# Side-chain recognition between a minibinder and a DUF4124 protein

The target is a DUF4124 domain-containing protein from Oceanospirillales.

Target sequence: MKTATIILAMLLTPSAWAGSYYACTGPDGKKSFQDKPCPDSHTEQTKEFQELPPTSAGTYDPQALADKLGADNQRRQLDRDITRSERRIREYSEQMNGELSALRQKKSYANNNLAGAQWQTSISEEMSAVTAKYQTMIDAEKDRLAHLREQRAGLSEQ

Starting binder sequence: SDVEEEVEEIISELKRIVRDREKLDDETRKILALEMINIIVEEDDEEGMDYVFNLLFNELSKILKSNPDRAGEVGNLKKLLQDIYDEVMEELDD

Predicted complex (target, then binder):
């Protein structure tokens, strides 16, 4: 007969610092952010953020801290710019495809005669103009995206 | 300009807190960061928002470097501003 002593291990979790704020959207669609609940007329979202440790928890070198936060900011700005550039390319491609699809549908209604053939040629010329317009915008944005990615990669080498 | 005056006002309030040796605790940093976010989101587009964010961020860097004894508290405010701004901008991008 063995007495099994079950030691209840206390769940020792690290303290988590979580803060919150309210994102308020007014009836006019304007957004505001505050530490207290939103007015009744507003749509309210509760947002969370990771609180930083107390300042006494670590030693700070002011120049090193400023440089680290500056580097973090540069990285975050490039990541945002890349995401926006990628979104613009997708939006231009979708707009181009929508316009071309509408023109293809118009082209399919052509009569089998000379007037129908001339109408198909006119629509094909319009489709070429639409393609050229959007491809110019897409190519410019791809060039910008490539530049942004090169800048971002330069930061990661450290 | 109107936005630059708003930036000067909130930066002057932070400079007063630091000069007068007032506590820059978690609650005060949150209120200041949210006020800064409210200034930023008054801009019409994301590029305008980034401009104002970087204006505030650079002013905080100057205060941090000029006040080494408060660098941790000002650094925490800068980090909090970055984190909330990223969340706000991510939500706009969908």
């Amino acid at each position: 007969m063995k007495t099994a002593t079950i030691i209840l291990a206390m769940l020792l979790t690290p303290s988590a610092w979580a803060g919150s704020y309210y994102a308020c959207t007014g009836p006019d669609g304007k957004k505001s952010f505050q530490d207290k609940p939103c007015p009744d007329s507003h749509t309210e979202q509760t947002k969370e953020f990771q609180e930083l440790p107390p300042t006494s928890a670590g030693t700070y070198d002011p120049q090193a801290l400023a440089d680290k936060l500056g580097a973090d900011n540069q990285r975050r700005q490039l990541d945002r710019d890349i995401t926006r550039s990628e979104r613009r390319i997708r939006e231009y491609s979708e707009q181009m495809n929508g316009e071309l699809s509408a023109l293809r549908q118009k082209k399919s209604y052509a009569n089998n005669n000379l007037a129908g053939a001339q109408w198909q040629t006119s629509i094909s010329e319009e489709m070429s103009a639409v393609t050229a317009k959007y491809q110019t915008m897409i190519d410019a944005e791809k060039d910008r995206l490539a530049h942004l990615r090169e800048q971002r990669a330069g930061l990661s080498e450290q | 300009s109107d936005v630059e005056e708003e930036v000067e006002e909130i930066i002057s309030e932070l400079k007063r807190i630091v000069r007068d040796r007032e506590k820059l605790d978690d609650e005060t940093r949150k209120i200041l960061a949210l006020e800064m976010i409210n200034i930023i989101v008054e801009e019409d587009d994301e590029e305008g928002m980034d401009y104002v964010f970087n204006l505030l961020f650079n002013e905080l860097s100057k205060i941090l470097k000029s006040n080494p004894d408060r660098a941790g508290e000002v650094g925490n405010l800068k980090k909090l501003l970055q984190d909330i701004y990223d969340e706000v901008m991510e939500e706009l991008d969908d």

All structures and binding effects described here are computed predictions rather than measurements.

## The target's helical face and neighboring strands

The first variant combines L64Y and I84L. In the starting binder, L64 rests against target P62 and L65, and I84 against target Y21. The pair is predicted to be deleterious and is discarded. The tyrosine hydrogen-bonds to the backbone of target P62 and the leucine adds target F49, but binder K30 and F57 lose contacts. The reshaped side chains may disturb the fit elsewhere.

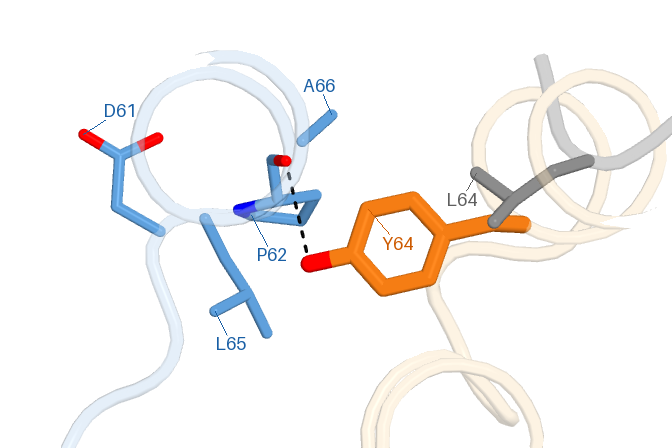
L64Y beside target D61, P62, L65 and A66, with the old side chain gray, the new one orange and target residues blue. Only one of the repeated predictions is pictured each time, with dashes for its possible hydrogen bonds; a bond that most other predictions lack is treated as absent in the text.

Next come D50L and F53D. Binder D50 forms salt bridges with target R80 and R84, while F53 lies against target N73. Computed binding goes down sharply, and the parent sequence stands. The variant cannot be placed reliably on the target. Losing the salt bridges or putting a charge at a packing position could each be responsible.

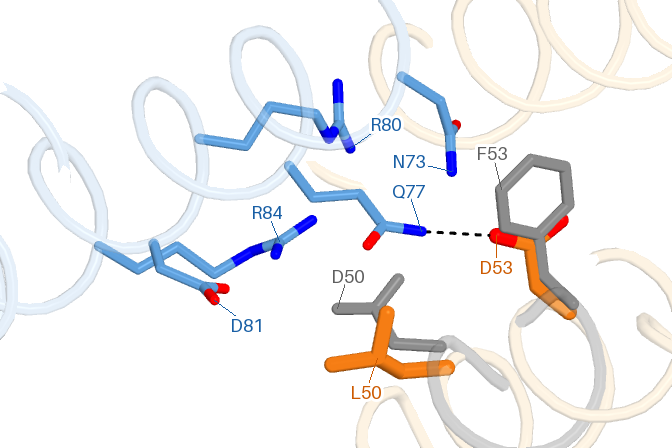
D50L and F53D with target N73, Q77, R80, D81 and R84.

N54D and D93N alter a hydrogen-bond partner of target N73 and a salt-bridge partner of target R87, respectively. The predicted effect is neutral, and neither is kept. Binder D54 only grazes target N73, while N93 hydrogen-bonds to target R87, perhaps standing in for the charge pair.

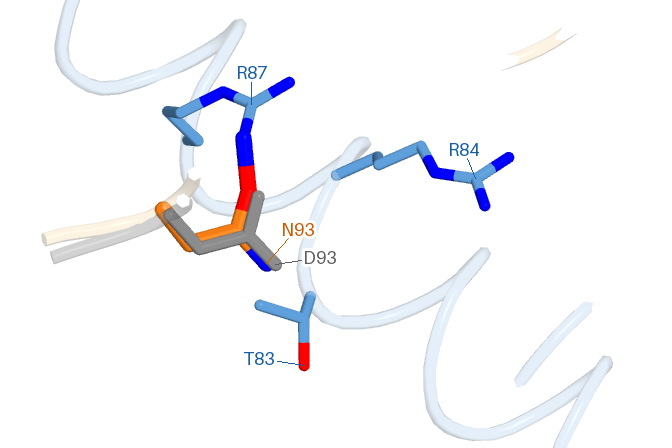
D93N near target T83, R84 and R87.

N54I replaces the same partner of target N73, this time with E91Q, which alters a glutamate paired with target K47. Computed binding holds steady, as does the parent sequence. Both new side chains make only marginal contact, suggesting that neither original polar interaction is essential.

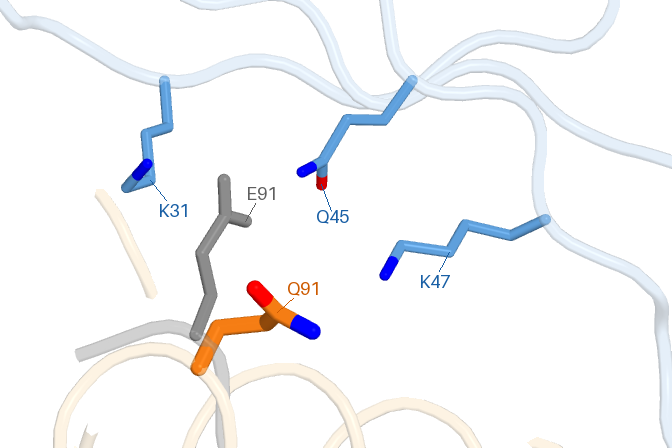
E91Q near target K31, Q45 and K47.

## Around target R80 and R84

Y85F removes the hydroxyl from a binder ring that leans on target R80. This substitution is predicted to be beneficial and enters the parent sequence. The phenylalanine keeps the contact, and binder E91 gains a salt bridge to target K31. A hydroxyl without a partner may be costly to shield from water, although the contacts do not settle the cause.

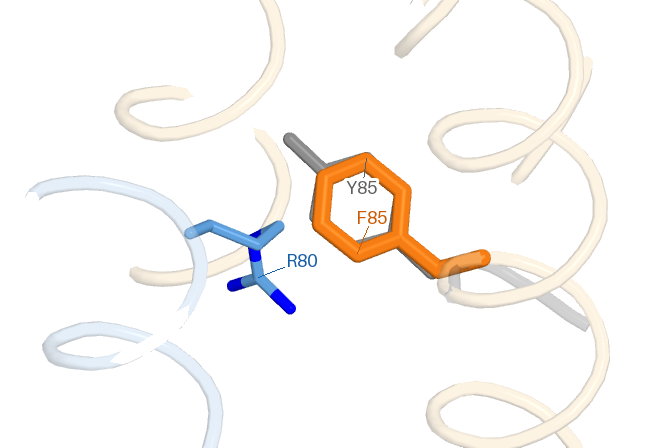
Y85F against target R80.

D50E lengthens the acid facing target Q77, R80, D81 and R84, while K65L replaces a lysine touching target A66. Computed binding goes up, and both are carried forward. The glutamate keeps both arginine salt bridges, gives up target Q77 and escapes the like charge of target D81. The leucine spreads across target P62, Q63 and A66. Reduced repulsion, broader nonpolar packing or both could explain the gain.

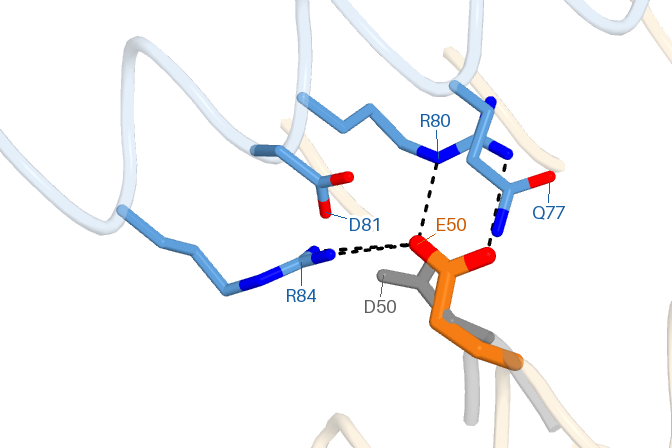
D50E among target Q77, R80, D81 and R84.

E50N removes the charge from this partner of target R80 and R84, and L34W enlarges a residue nestled among target Y21, F33, Q34 and D35. Predicted to be deleterious, the variant is dropped. The tryptophan keeps the same neighbors, whereas the asparagine scarcely reaches target Q77 and R80. The missing salt bridges are the likelier cause, though the added bulk may contribute.

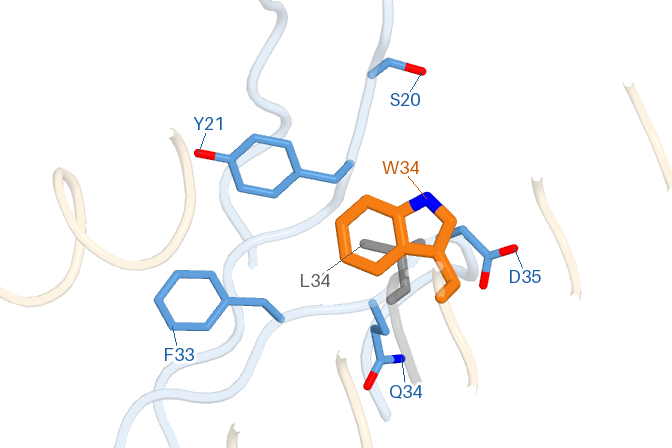
L34W among target S20, Y21, F33, Q34 and D35.

## The target's strands, long loop and adjoining helix

L64Y and I84L are now made in the updated parent sequence, where L64 still meets target P62 and L65, and I84 meets target Y21. Computed binding goes down steeply, and the pair is rejected. Both new residues add contacts, yet binder K30 again loses its hydrogen bond to target S20, and F57 its contact with target G70. Local gains seem to come at the expense of overall fit, though neither substitution can be blamed alone.

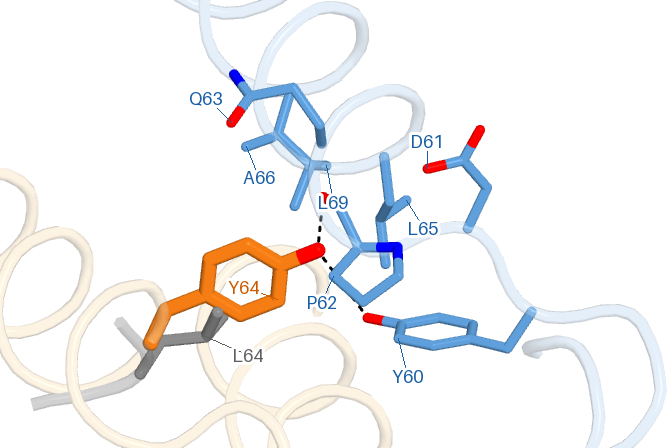
L64Y with target Y60, P62, L65, A66 and their neighbors.

D26Q neutralizes an acid close to target E51, and L34A trims the leucine touching target Y21, F33, Q34 and D35. Together they are predicted to be neutral and are not retained. The glutamine hydrogen-bonds to target E51 and the backbone of target A18, while the alanine keeps only target F33 and Q34. A polar gain may be offsetting a packing loss.

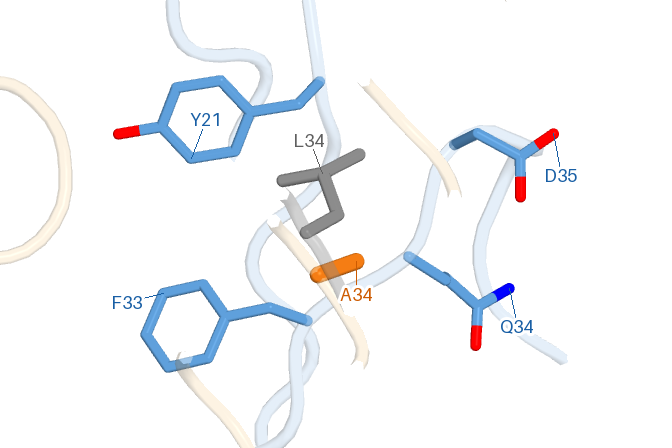
L34A beside target Y21, F33, Q34 and D35.

G72P replaces a glycine that skims target Y60 and L65, and M89L a methionine resting on target R80. Computed binding hardly moves, leaving the parent sequence unchanged. The proline meets target T55 and the leucine stays on target R80, which apparently accepts either nonpolar chain.

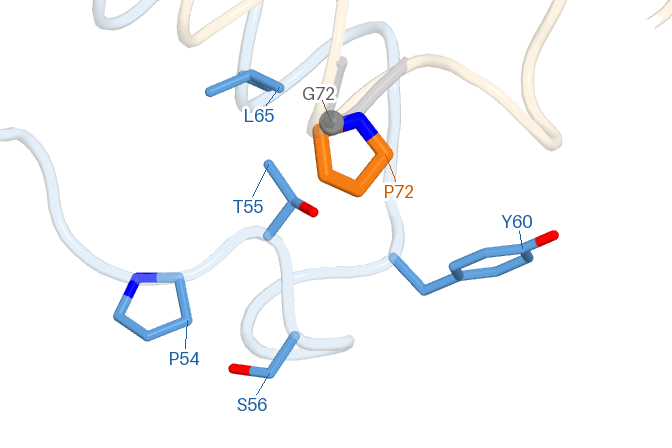
G72P near target P54, T55, S56, Y60 and L65.

G72K alone puts a long, charged side chain on that same position near target Y60 and L65. It is predicted to be neutral and is set aside. The lysine lies against target Y60, but extra contact with this loop seems to bring little net return.

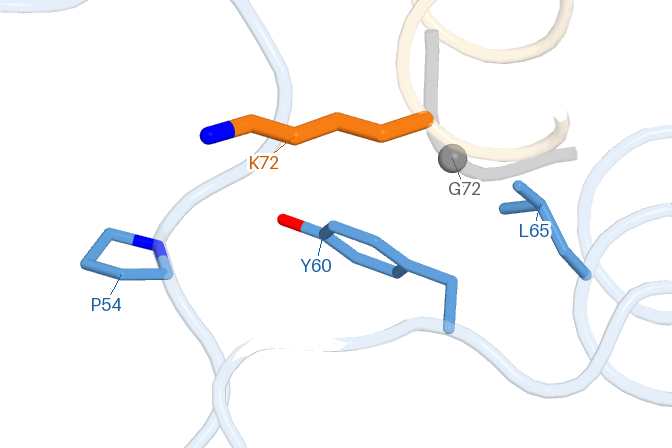
G72K near target P54, Y60 and L65.

## The arginine-rich helix and the N-terminal strands

K30M replaces a lysine that touches target F49 and hydrogen-bonds to the backbone of target S20, while E46P replaces a salt-bridge partner of target R87. Computed binding stays level, and neither is adopted. The methionine settles against target Y21 and the proline against target R84, so packing may compensate for the lost polar contacts.

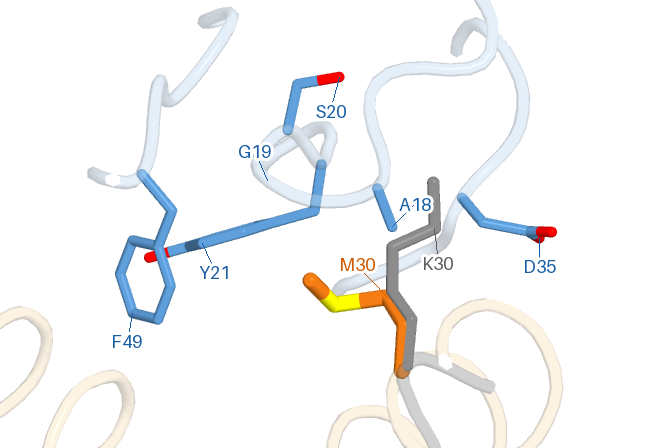
K30M among target A18, G19, S20, Y21, D35 and F49.

M89Y puts an aromatic ring where methionine contacts target R80. The prediction is neutral, so the methionine stays. The tyrosine preserves the packing and adds a hydrogen bond to target R84. Covering the arginine appears to be a job that several side chains do equally well.

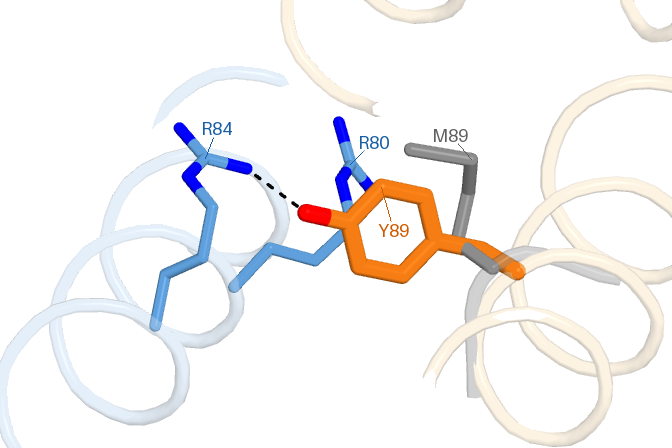
M89Y beside target R80 and R84.

K30S shortens the lysine contacting target S20 and F49, and D83N removes the charge paired with target R76. With computed binding essentially unchanged, the parent sequence is kept. The serine still touches target F49, and the asparagine hydrogen-bonds to target Q50 and R76, plausibly making up for the salt bridge.

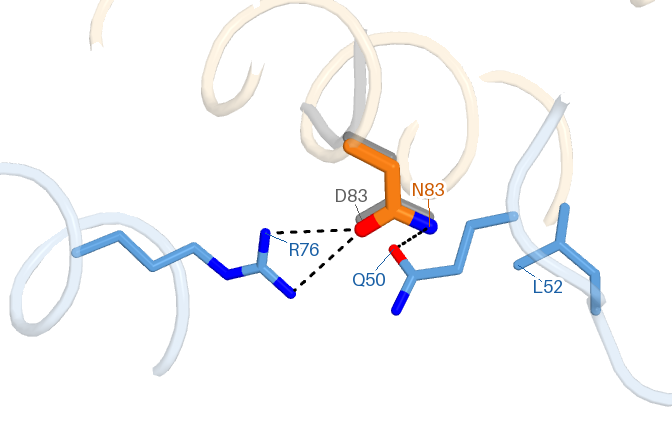
D83N with target Q50, L52 and R76.

D26Q, again at the acid near target E51, is now paired with D93L, at the acid bridging to target R87. The variant is predicted to be beneficial and becomes the parent sequence. The glutamine contacts target W17 and F49 and hydrogen-bonds to target E51 and the W17 backbone. The leucine lies along target R80, T83 and R84, a reminder that arginine offers a nonpolar stem as well as a charge. Relieved repulsion and new packing may both help, but neither substitution is tested alone.

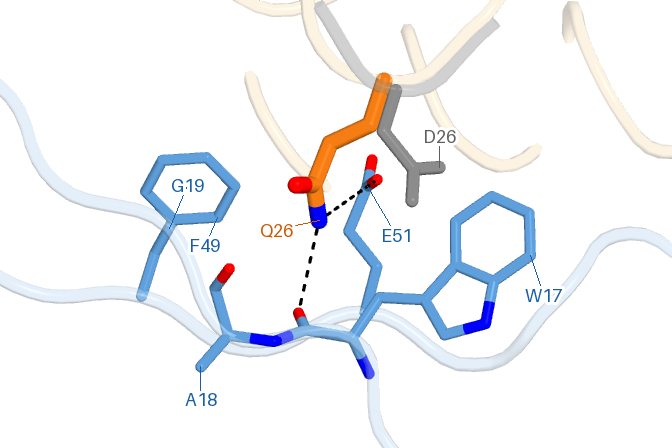
D26Q among target W17, A18, G19, F49 and E51.

E46R reverses a charge paired with target R84 and R87, and V88A shrinks a residue touching target F33. The pair is predicted to be strongly deleterious and is discarded. No dependable bound arrangement emerges. Since proline is tolerated at binder position 46 alongside K30M, repulsion between arginines is a likelier cause than simple loss of the acid, although poorer packing on target F33 could also be responsible.

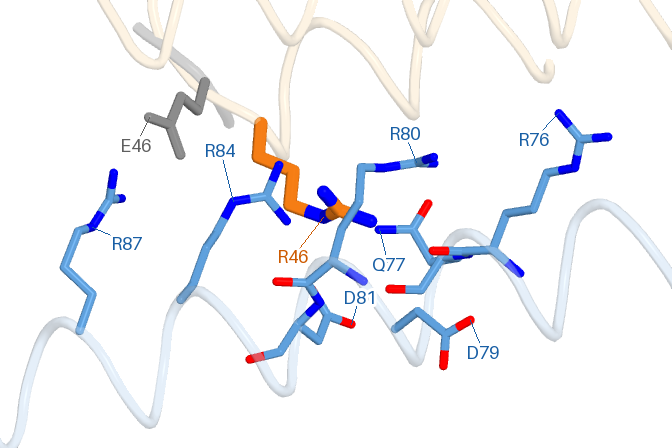
E46R, overlaid on the parent's pose, with target R80, R84, R87 and nearby residues.

## The interface as a whole

The best design carries D26Q, D50E, K65L, Y85F and D93L. Its computed binding is far above that of the starting binder, and its interface is predicted with confidence.

Final binder sequence: SDVEEEVEEIISELKRIVRDREKLDQETRKILALEMINIIVEEDDEEGMEYVFNLLFNELSKILLSNPDRAGEVGNLKKLLQDIFDEVMEELLD

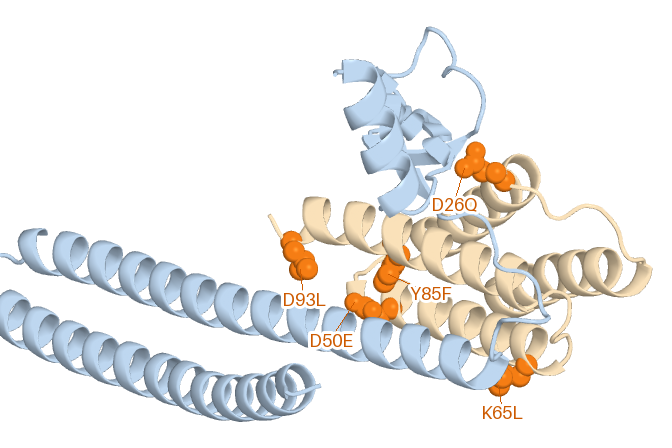
The final complex, with the target pale blue, the binder pale orange and side chains that differ from the start as orange spheres.

Along the target's arginine-rich helix, the predictions favor a mixture of acids and nonpolar side chains. Binder position 50 does best with glutamate, flanked by salt bridges from E46, D83 and D86, while binder F85, M89 and L93 cover target R80. Of the retained substitutions, only Y85F shows its predicted benefit in isolation.

Near target P62 and A66, the favored binder has leucines at 64 and 65. Facing the strands, it has an uncharged hydrogen-bonding residue at 26, and its L34, I37, V41, I84 and V88 supply aliphatic packing for target Y21 and F33. Binder positions 30, 54, 72, 83, 89 and 91 appear tolerant of the substitutions tried.

The predictions disfavor combining L64Y with I84L, despite the contacts these add. They also disfavor removing the acid at binder position 50 together with F53D or L34W, and placing arginine at 46 while trimming V88.